# Reading an antibody interface with NrdR

The target is NrdR, a transcriptional repressor from Sphingomonadales; the sequence may cover just one domain. The site is a helical surface flanked by charged loops.

Target sequence: MREVIVVKSGDRREAFDRSKLEQSVALACRKRSVEQERIDQLVSGIQRQVETAGDSEVASARIGEMVMNGLRQIDTVAYIRFASVYRDFSEAKDFEEFASTVQEAAQTETTGA

Starting antibody Fv: VH: DVQLQESGPSLVKPSQTLSLTCSVTGDSITGDPWSWIRKFPGNRLEYMGYVFDSDHTYYNPSLKSRISITRDTSKNQYYLDLNSVTTEDTATYYCANISFIYWGQGTLVTVSA VL: DIVLTQSPATLSVTPGNSVSLSCRASQSVDYLLHWYQQKSHESPRLLIKARDVRMSGIPSRFSGSGSGTDFTLSINSVETEDFGMYFCQQLDIDSWTFGGGTKLEIK

Antibody residues are marked HC (heavy chain) or LC (light chain), and unmarked residues are the target's. Numbering runs sequentially along each chain. All structures and binding effects here come from calculation, not experiment. Each round modifies the reference, the best design so far.

## Round 1: LC p.Trp96Val

Problem: LC Trp96, in CDR-L3, rests against Ile80. What happens with the smaller valine?

Solution: The prediction is essentially unchanged, and the reference stays. Valine makes no lasting contact, so the ring's packing seems dispensable here.

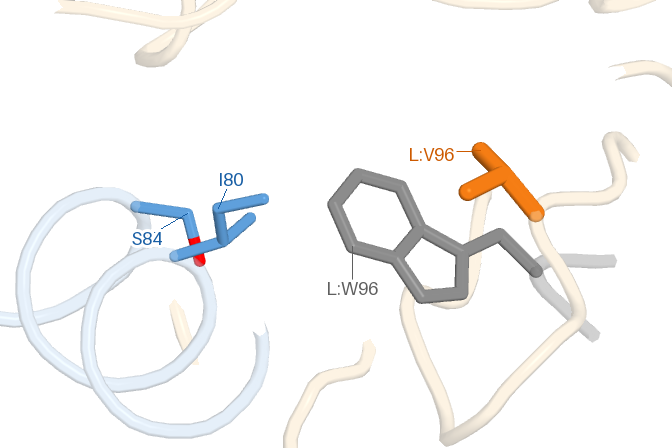
LC p.Trp96Val near Ile80 and Ser84, with the old side chain gray, the new one orange and target residues blue. The close-ups each come from a single predicted structure, whose polar contacts are dashed; the text follows the consensus of the predictions, so the two can differ.

## Round 2: LC p.Tyr31Ser and LC p.Asp94Glu

Problem: LC Tyr31, in CDR-L1, lies against Leu27, Phe98 and Val102, while LC Asp94, in CDR-L3, has no stable partner. How do serine and glutamate fare?

Solution: The modelled interface improves, making this the reference. Serine hydrogen-bonds to the Thr101 backbone, glutamate reaches Val77, and LC Lys49 gains a hydrogen bond to the Arg87 backbone. Glutamate's extra length may help, but neither replacement is tested alone.

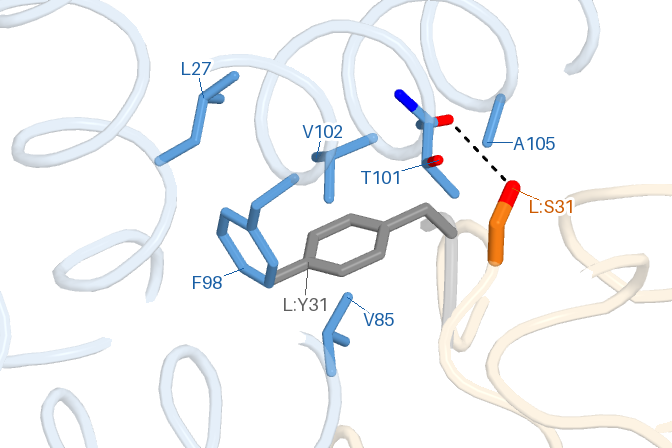
LC p.Tyr31Ser with Leu27, Phe98, Thr101 and Val102.

## Round 3: HC p.Tyr50Trp and LC p.Ser56Tyr

Problem: HC Tyr50, in CDR-H2, contacts Ile80, and LC Ser56, in CDR-L2, hydrogen-bonds to Ser90. What does enlarging both do?

Solution: The pair comes out far behind in the prediction and is dropped. No reliable binding arrangement emerges. Crowding is plausible, though either position could be responsible.

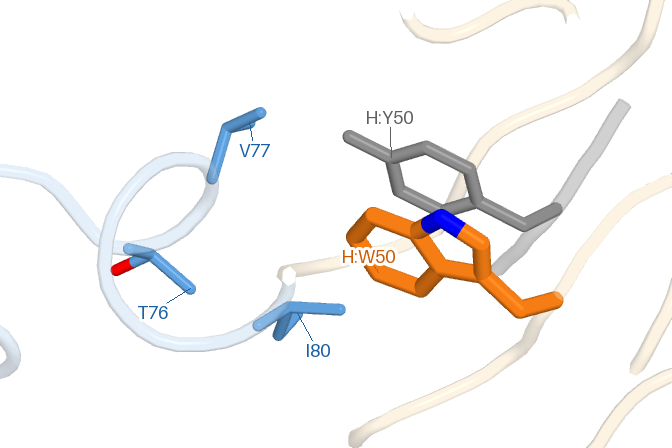
HC p.Tyr50Trp with Thr76, Val77 and Ile80.

## Round 4: HC p.Ser99Val

Problem: HC Ser99, in CDR-H3, only grazes Arg87. How does valine compare?

Solution: The replacement is computed to be favorable and joins the reference. Valine settles against Ala83 and Ser84, where a small nonpolar branch probably fits the helix better than a hydroxyl. LC Asp30 also gains a salt bridge to Lys31, while LC Ala50 loses touch with Val85.

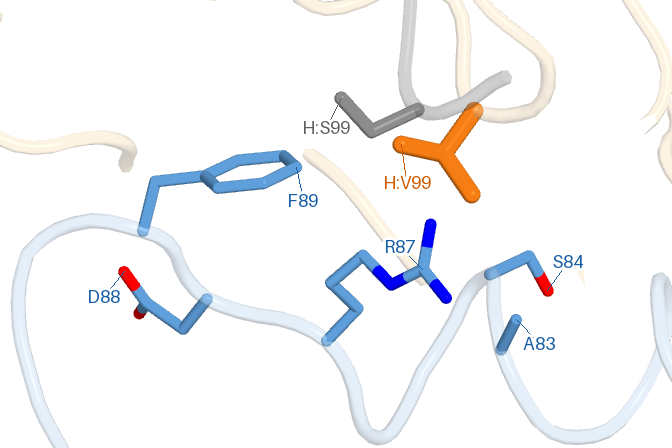
HC p.Ser99Val with Ala83, Ser84 and Arg87.

## Round 5: LC p.Asp92Gln

Problem: LC Asp92, in CDR-L3, forms salt bridges with Lys31 and Arg81, plus a backbone hydrogen bond to Arg81. What follows from glutamine?

Solution: The modelled interface deteriorates sharply, so aspartate stays. The variant has no dependable placement. Glutamine is polar but neutral, which suggests these two basic residues need a negative partner.

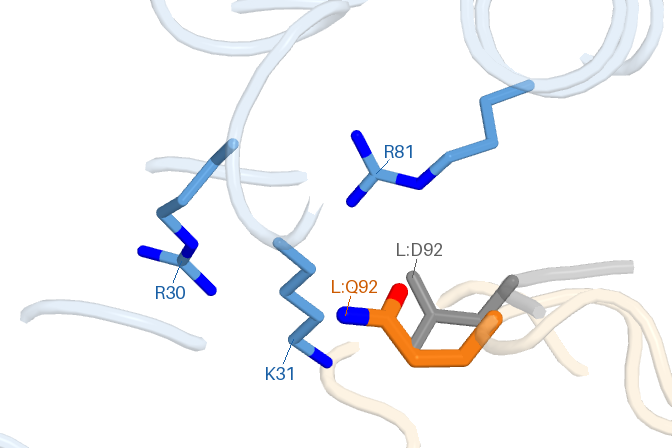
LC p.Asp92Gln overlaid on the reference pose, with Lys31 and Arg81.

## Round 6: LC p.Ser28Ile and LC p.Ser56Trp

Problem: LC Ser28, in CDR-L1, hydrogen-bonds to Glu109 and, through the backbone, to Lys31; LC Ser56 now just brushes Ser90. How do two hydrophobic replacements fare?

Solution: The prediction is level, and the reference stands. Isoleucine keeps the backbone bond and leans on Glu109, tryptophan meets Ser90, and HC Val99 picks up Arg87. Since LC position 56 accepts a large ring here, HC Trp50 becomes the likelier cause in round 3.

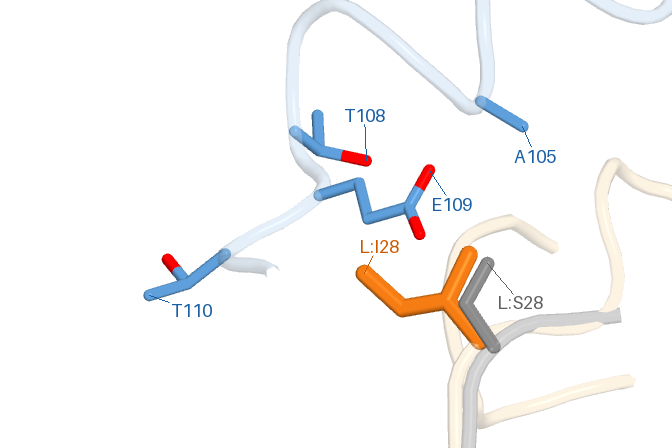
LC p.Ser28Ile with Ala105, Thr108 and Glu109.

## Round 7: LC p.Asp92Phe and LC p.Ser95Pro

Problem: LC Asp92 bridges Lys31 and Arg81, while nearby LC Ser95 has no regular contact. What do phenylalanine and proline do?

Solution: They are computed to be strongly unfavorable and are discarded. The antibody cannot be placed with confidence. Lost charge could explain this, as could proline reshaping CDR-L3.

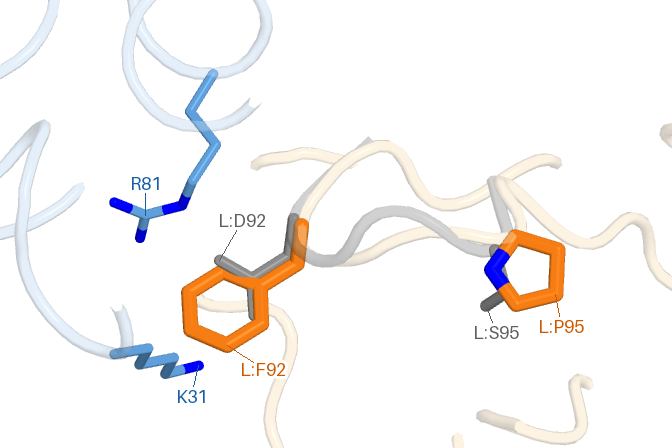
LC p.Asp92Phe and LC p.Ser95Pro overlaid on the reference pose, with Lys31 and Arg81.

## Round 8: LC p.Asp92Phe

Problem: What happens when phenylalanine alone replaces LC Asp92, the partner of Lys31 and Arg81?

Solution: It falls far behind in the prediction, leaving the reference intact. Again no trustworthy arrangement appears, so proline is not needed to explain round 7. Like glutamine, phenylalanine cannot form the salt bridges.

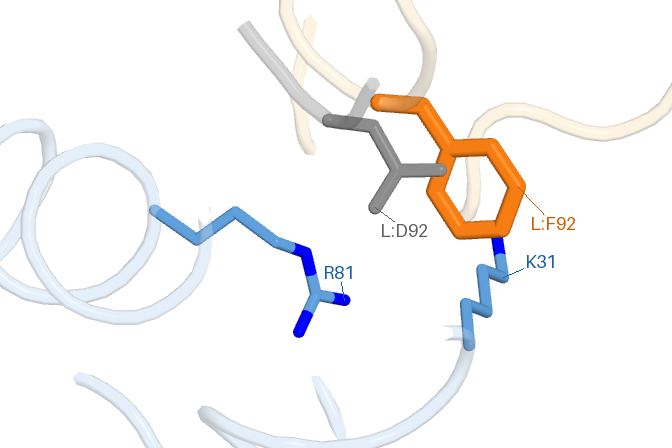
LC p.Asp92Phe overlaid on the reference pose, with Lys31 and Arg81.

## Round 9: HC p.Gly31Arg

Problem: HC Gly31, in CDR-H1, makes a backbone hydrogen bond to Arg72. What does arginine change?

Solution: The modelled interface holds steady, and glycine stays. The bond survives, presumably because it needs no particular side chain, and arginine adds no contact.

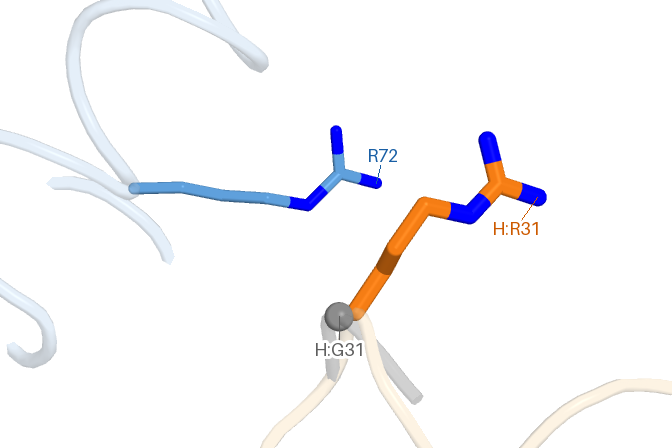
HC p.Gly31Arg with Arg72.

## Round 10: LC p.Ile93Asp

Problem: LC Ile93, in CDR-L3, has no consistent target contact. How does aspartate fare?

Solution: It is computed to be neutral and is not kept. Aspartate skims Val77, and LC Ser31 regains its Thr101 backbone bond. However, LC Asp30 loses its Arg81 salt bridge, and packing lapses between LC Leu91 and Ser84 and between LC Asp92 and Lys31. These changes may cancel.

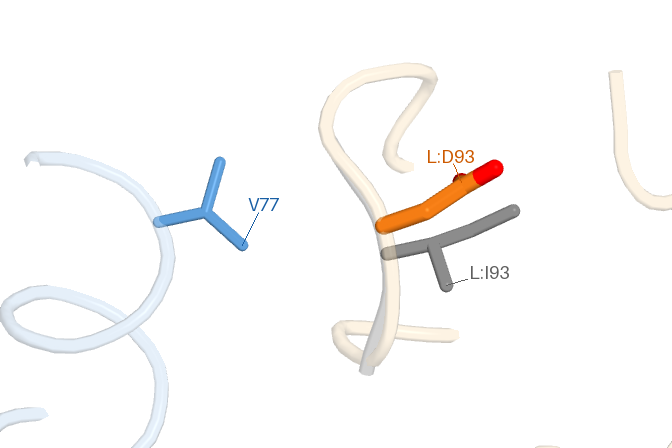
LC p.Ile93Asp with Val77.

## Round 11: HC p.Ile101His

Problem: HC Ile101, in CDR-H3, sits against Phe89. What does histidine do there?

Solution: The designs tie in the prediction, so the reference remains. Histidine only grazes Ser84, while HC Phe100 gains contact with Arg87, perhaps compensating. The HC Asp32 salt bridge to Arg87 and the LC Leu91 contact with Ser84 disappear.

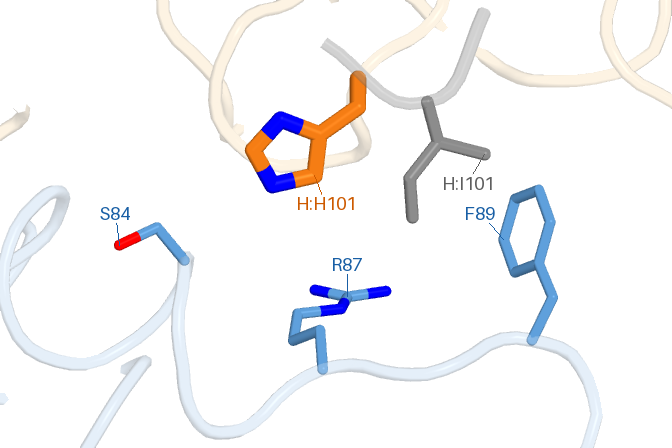
HC p.Ile101His with Ser84, Arg87 and Phe89.

## Round 12: HC p.Tyr50Phe and LC p.Lys49Arg

Problem: HC Tyr50 contacts Thr76 and Ile80, and framework residue LC Lys49 hydrogen-bonds to the Val85 and Arg87 backbones. How do these conservative replacements compare?

Solution: The pair comes out ahead in the prediction and becomes the reference. Phenylalanine retains only Thr76. Arginine keeps the Val85 bond and forms a salt bridge with Asp88, although it approaches the like-charged Lys93. LC Glu94 also pairs with Arg32. The new salt bridges may explain the gain, but the replacements' shares are unknown.

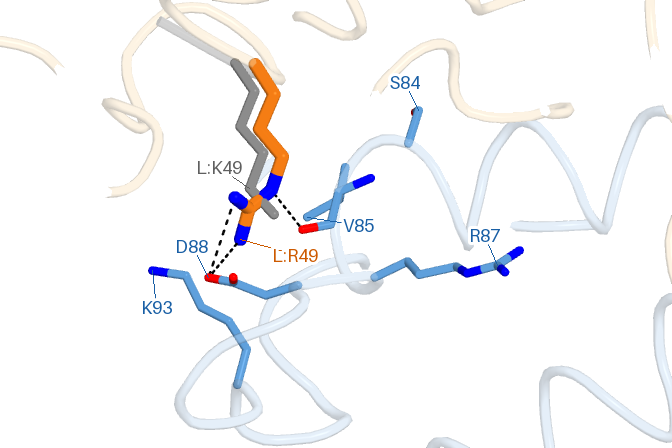
LC p.Lys49Arg with Val85, Arg87, Asp88 and Lys93.

## Round 13: LC p.Val53Ile

Problem: LC Val53, in CDR-L2, lightly touches Lys93. What does one more carbon do?

Solution: The prediction hardly moves, and valine stays. Isoleucine brushes Val85, Lys93 and Glu97, probably too lightly to matter.

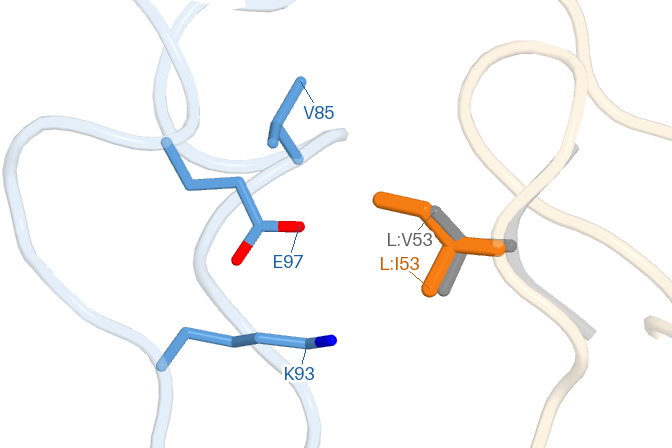
LC p.Val53Ile with Val85, Lys93 and Glu97.

## Round 14: LC p.Val53Ile and LC p.Asp92Phe

Problem: LC Val53 skims Lys93, and LC Asp92 pairs with Lys31 and Arg81. How do their replacements behave together?

Solution: The modelled interface deteriorates severely, and both are dropped. No convincing placement is found. The separate rounds point to phenylalanine as the cause.

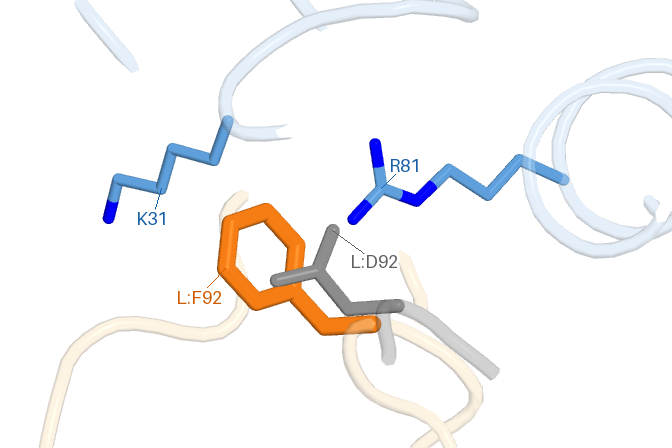
LC p.Asp92Phe with Lys31 and Arg81.

## Round 15: HC p.Tyr102Trp and LC p.Asp30Thr

Problem: HC Tyr102, in CDR-H3, rests on Phe89. LC Asp30, in CDR-L1, touches Val102 and forms salt bridges with Arg30, Lys31 and Arg81. What do tryptophan and threonine bring?

Solution: The combination is computed to be highly unfavorable, so the reference stands. Its placement is uncertain. Removing an acid from this basic cluster is a likely cause, though the larger ring may contribute.

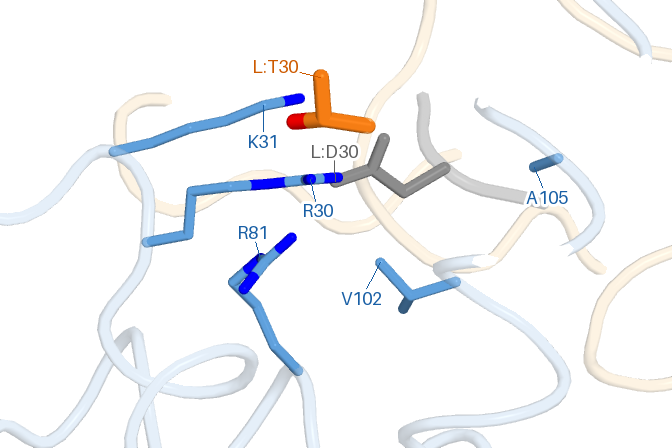
LC p.Asp30Thr overlaid on the reference pose, with Arg30, Lys31 and Arg81.

## Round 16: HC p.Ile101Thr and LC p.Ser31Glu

Problem: HC Ile101 contacts Phe89, while LC Ser31 sits at the edge of Thr101 and Ala105. How do threonine and glutamate fare?

Solution: This design comes out behind in the prediction and is set aside. Threonine still meets Phe89 and glutamate presses against Thr101 and Ala105, but LC Ser28 loses its backbone bond to Lys31. An unpaired charge might be costly, though neither replacement is isolated.

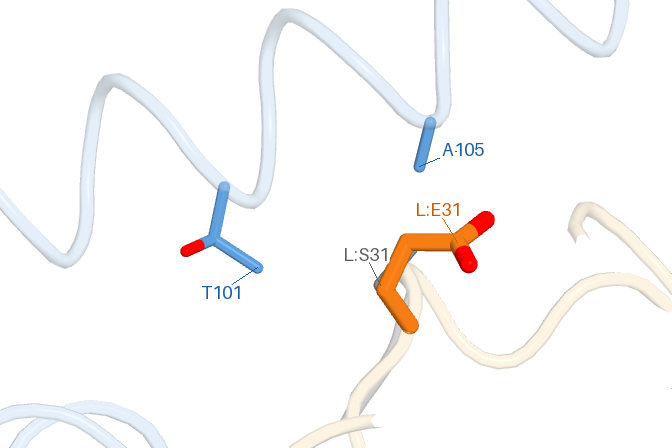
LC p.Ser31Glu with Thr101 and Ala105.

## Round 17: HC p.Tyr102Gln and LC p.Leu91Asn

Problem: HC Tyr102 lies against Phe89, and LC Leu91, in CDR-L3, against Ser84. What follows when both become amides?

Solution: The modelled interface deteriorates greatly, and neither is kept. The antibody shifts, glutamine finds no stable partner, and asparagine only brushes Ile80, Arg81 and Ser84. HC Val99, LC Asp30 and LC Leu32 lose contact with Ala83, Val102 and Phe98, respectively. Lost nonpolar packing at either position could be responsible.

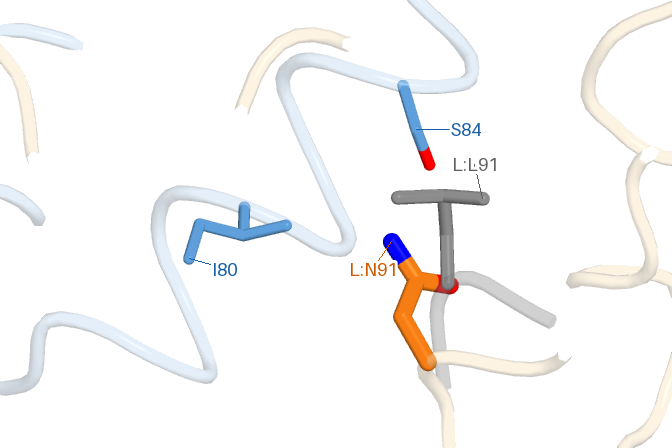
LC p.Leu91Asn with Ile80 and Ser84.

## The resulting design

The best design comes from round 12 and carries HC p.Tyr50Phe, HC p.Ser99Val, LC p.Tyr31Ser, LC p.Lys49Arg and LC p.Asp94Glu. It comes out far ahead of the start in the prediction, with moderate confidence in its interface.

Final sequences: VH: DVQLQESGPSLVKPSQTLSLTCSVTGDSITGDPWSWIRKFPGNRLEYMGFVFDSDHTYYNPSLKSRISITRDTSKNQYYLDLNSVTTEDTATYYCANIVFIYWGQGTLVTVSA VL: DIVLTQSPATLSVTPGNSVSLSCRASQSVDSLLHWYQQKSHESPRLLIRARDVRMSGIPSRFSGSGSGTDFTLSINSVETEDFGMYFCQQLDIESWTFGGGTKLEIK

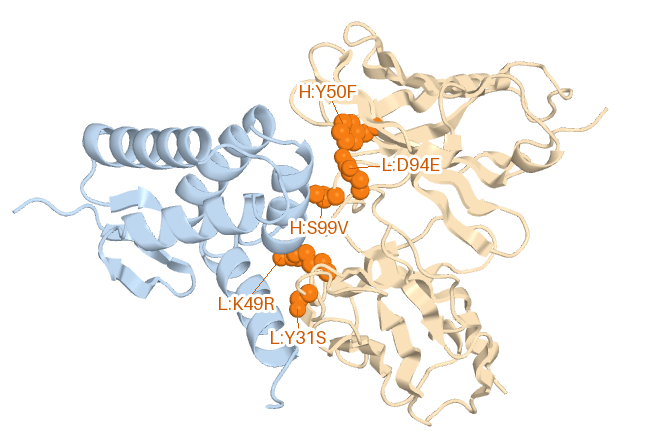
The final complex, with the target pale blue, the antibody pale orange and side chains differing from the start as orange spheres.

## What this target wants

The predictions favor acids facing the basic patch of Arg30, Lys31, Arg32 and Arg81. The evidence is clearest for LC Asp92, and less direct for LC Asp30 and LC Glu94. Across the site, LC Arg49 supplies a positive partner for Asp88.

They also favor compact nonpolar packing from HC Val99 near Ala83. With less certainty, they support keeping LC Leu91 against Ser84, HC Tyr102 against Phe89, phenylalanine at HC position 50 and serine at LC position 31.

Above all, avoid removing the charge at LC position 92. Tryptophan at HC position 50, threonine at LC position 30, glutamate at LC position 31 and amides at LC position 91 or HC position 102 are also suspect, though each appears only in a paired replacement.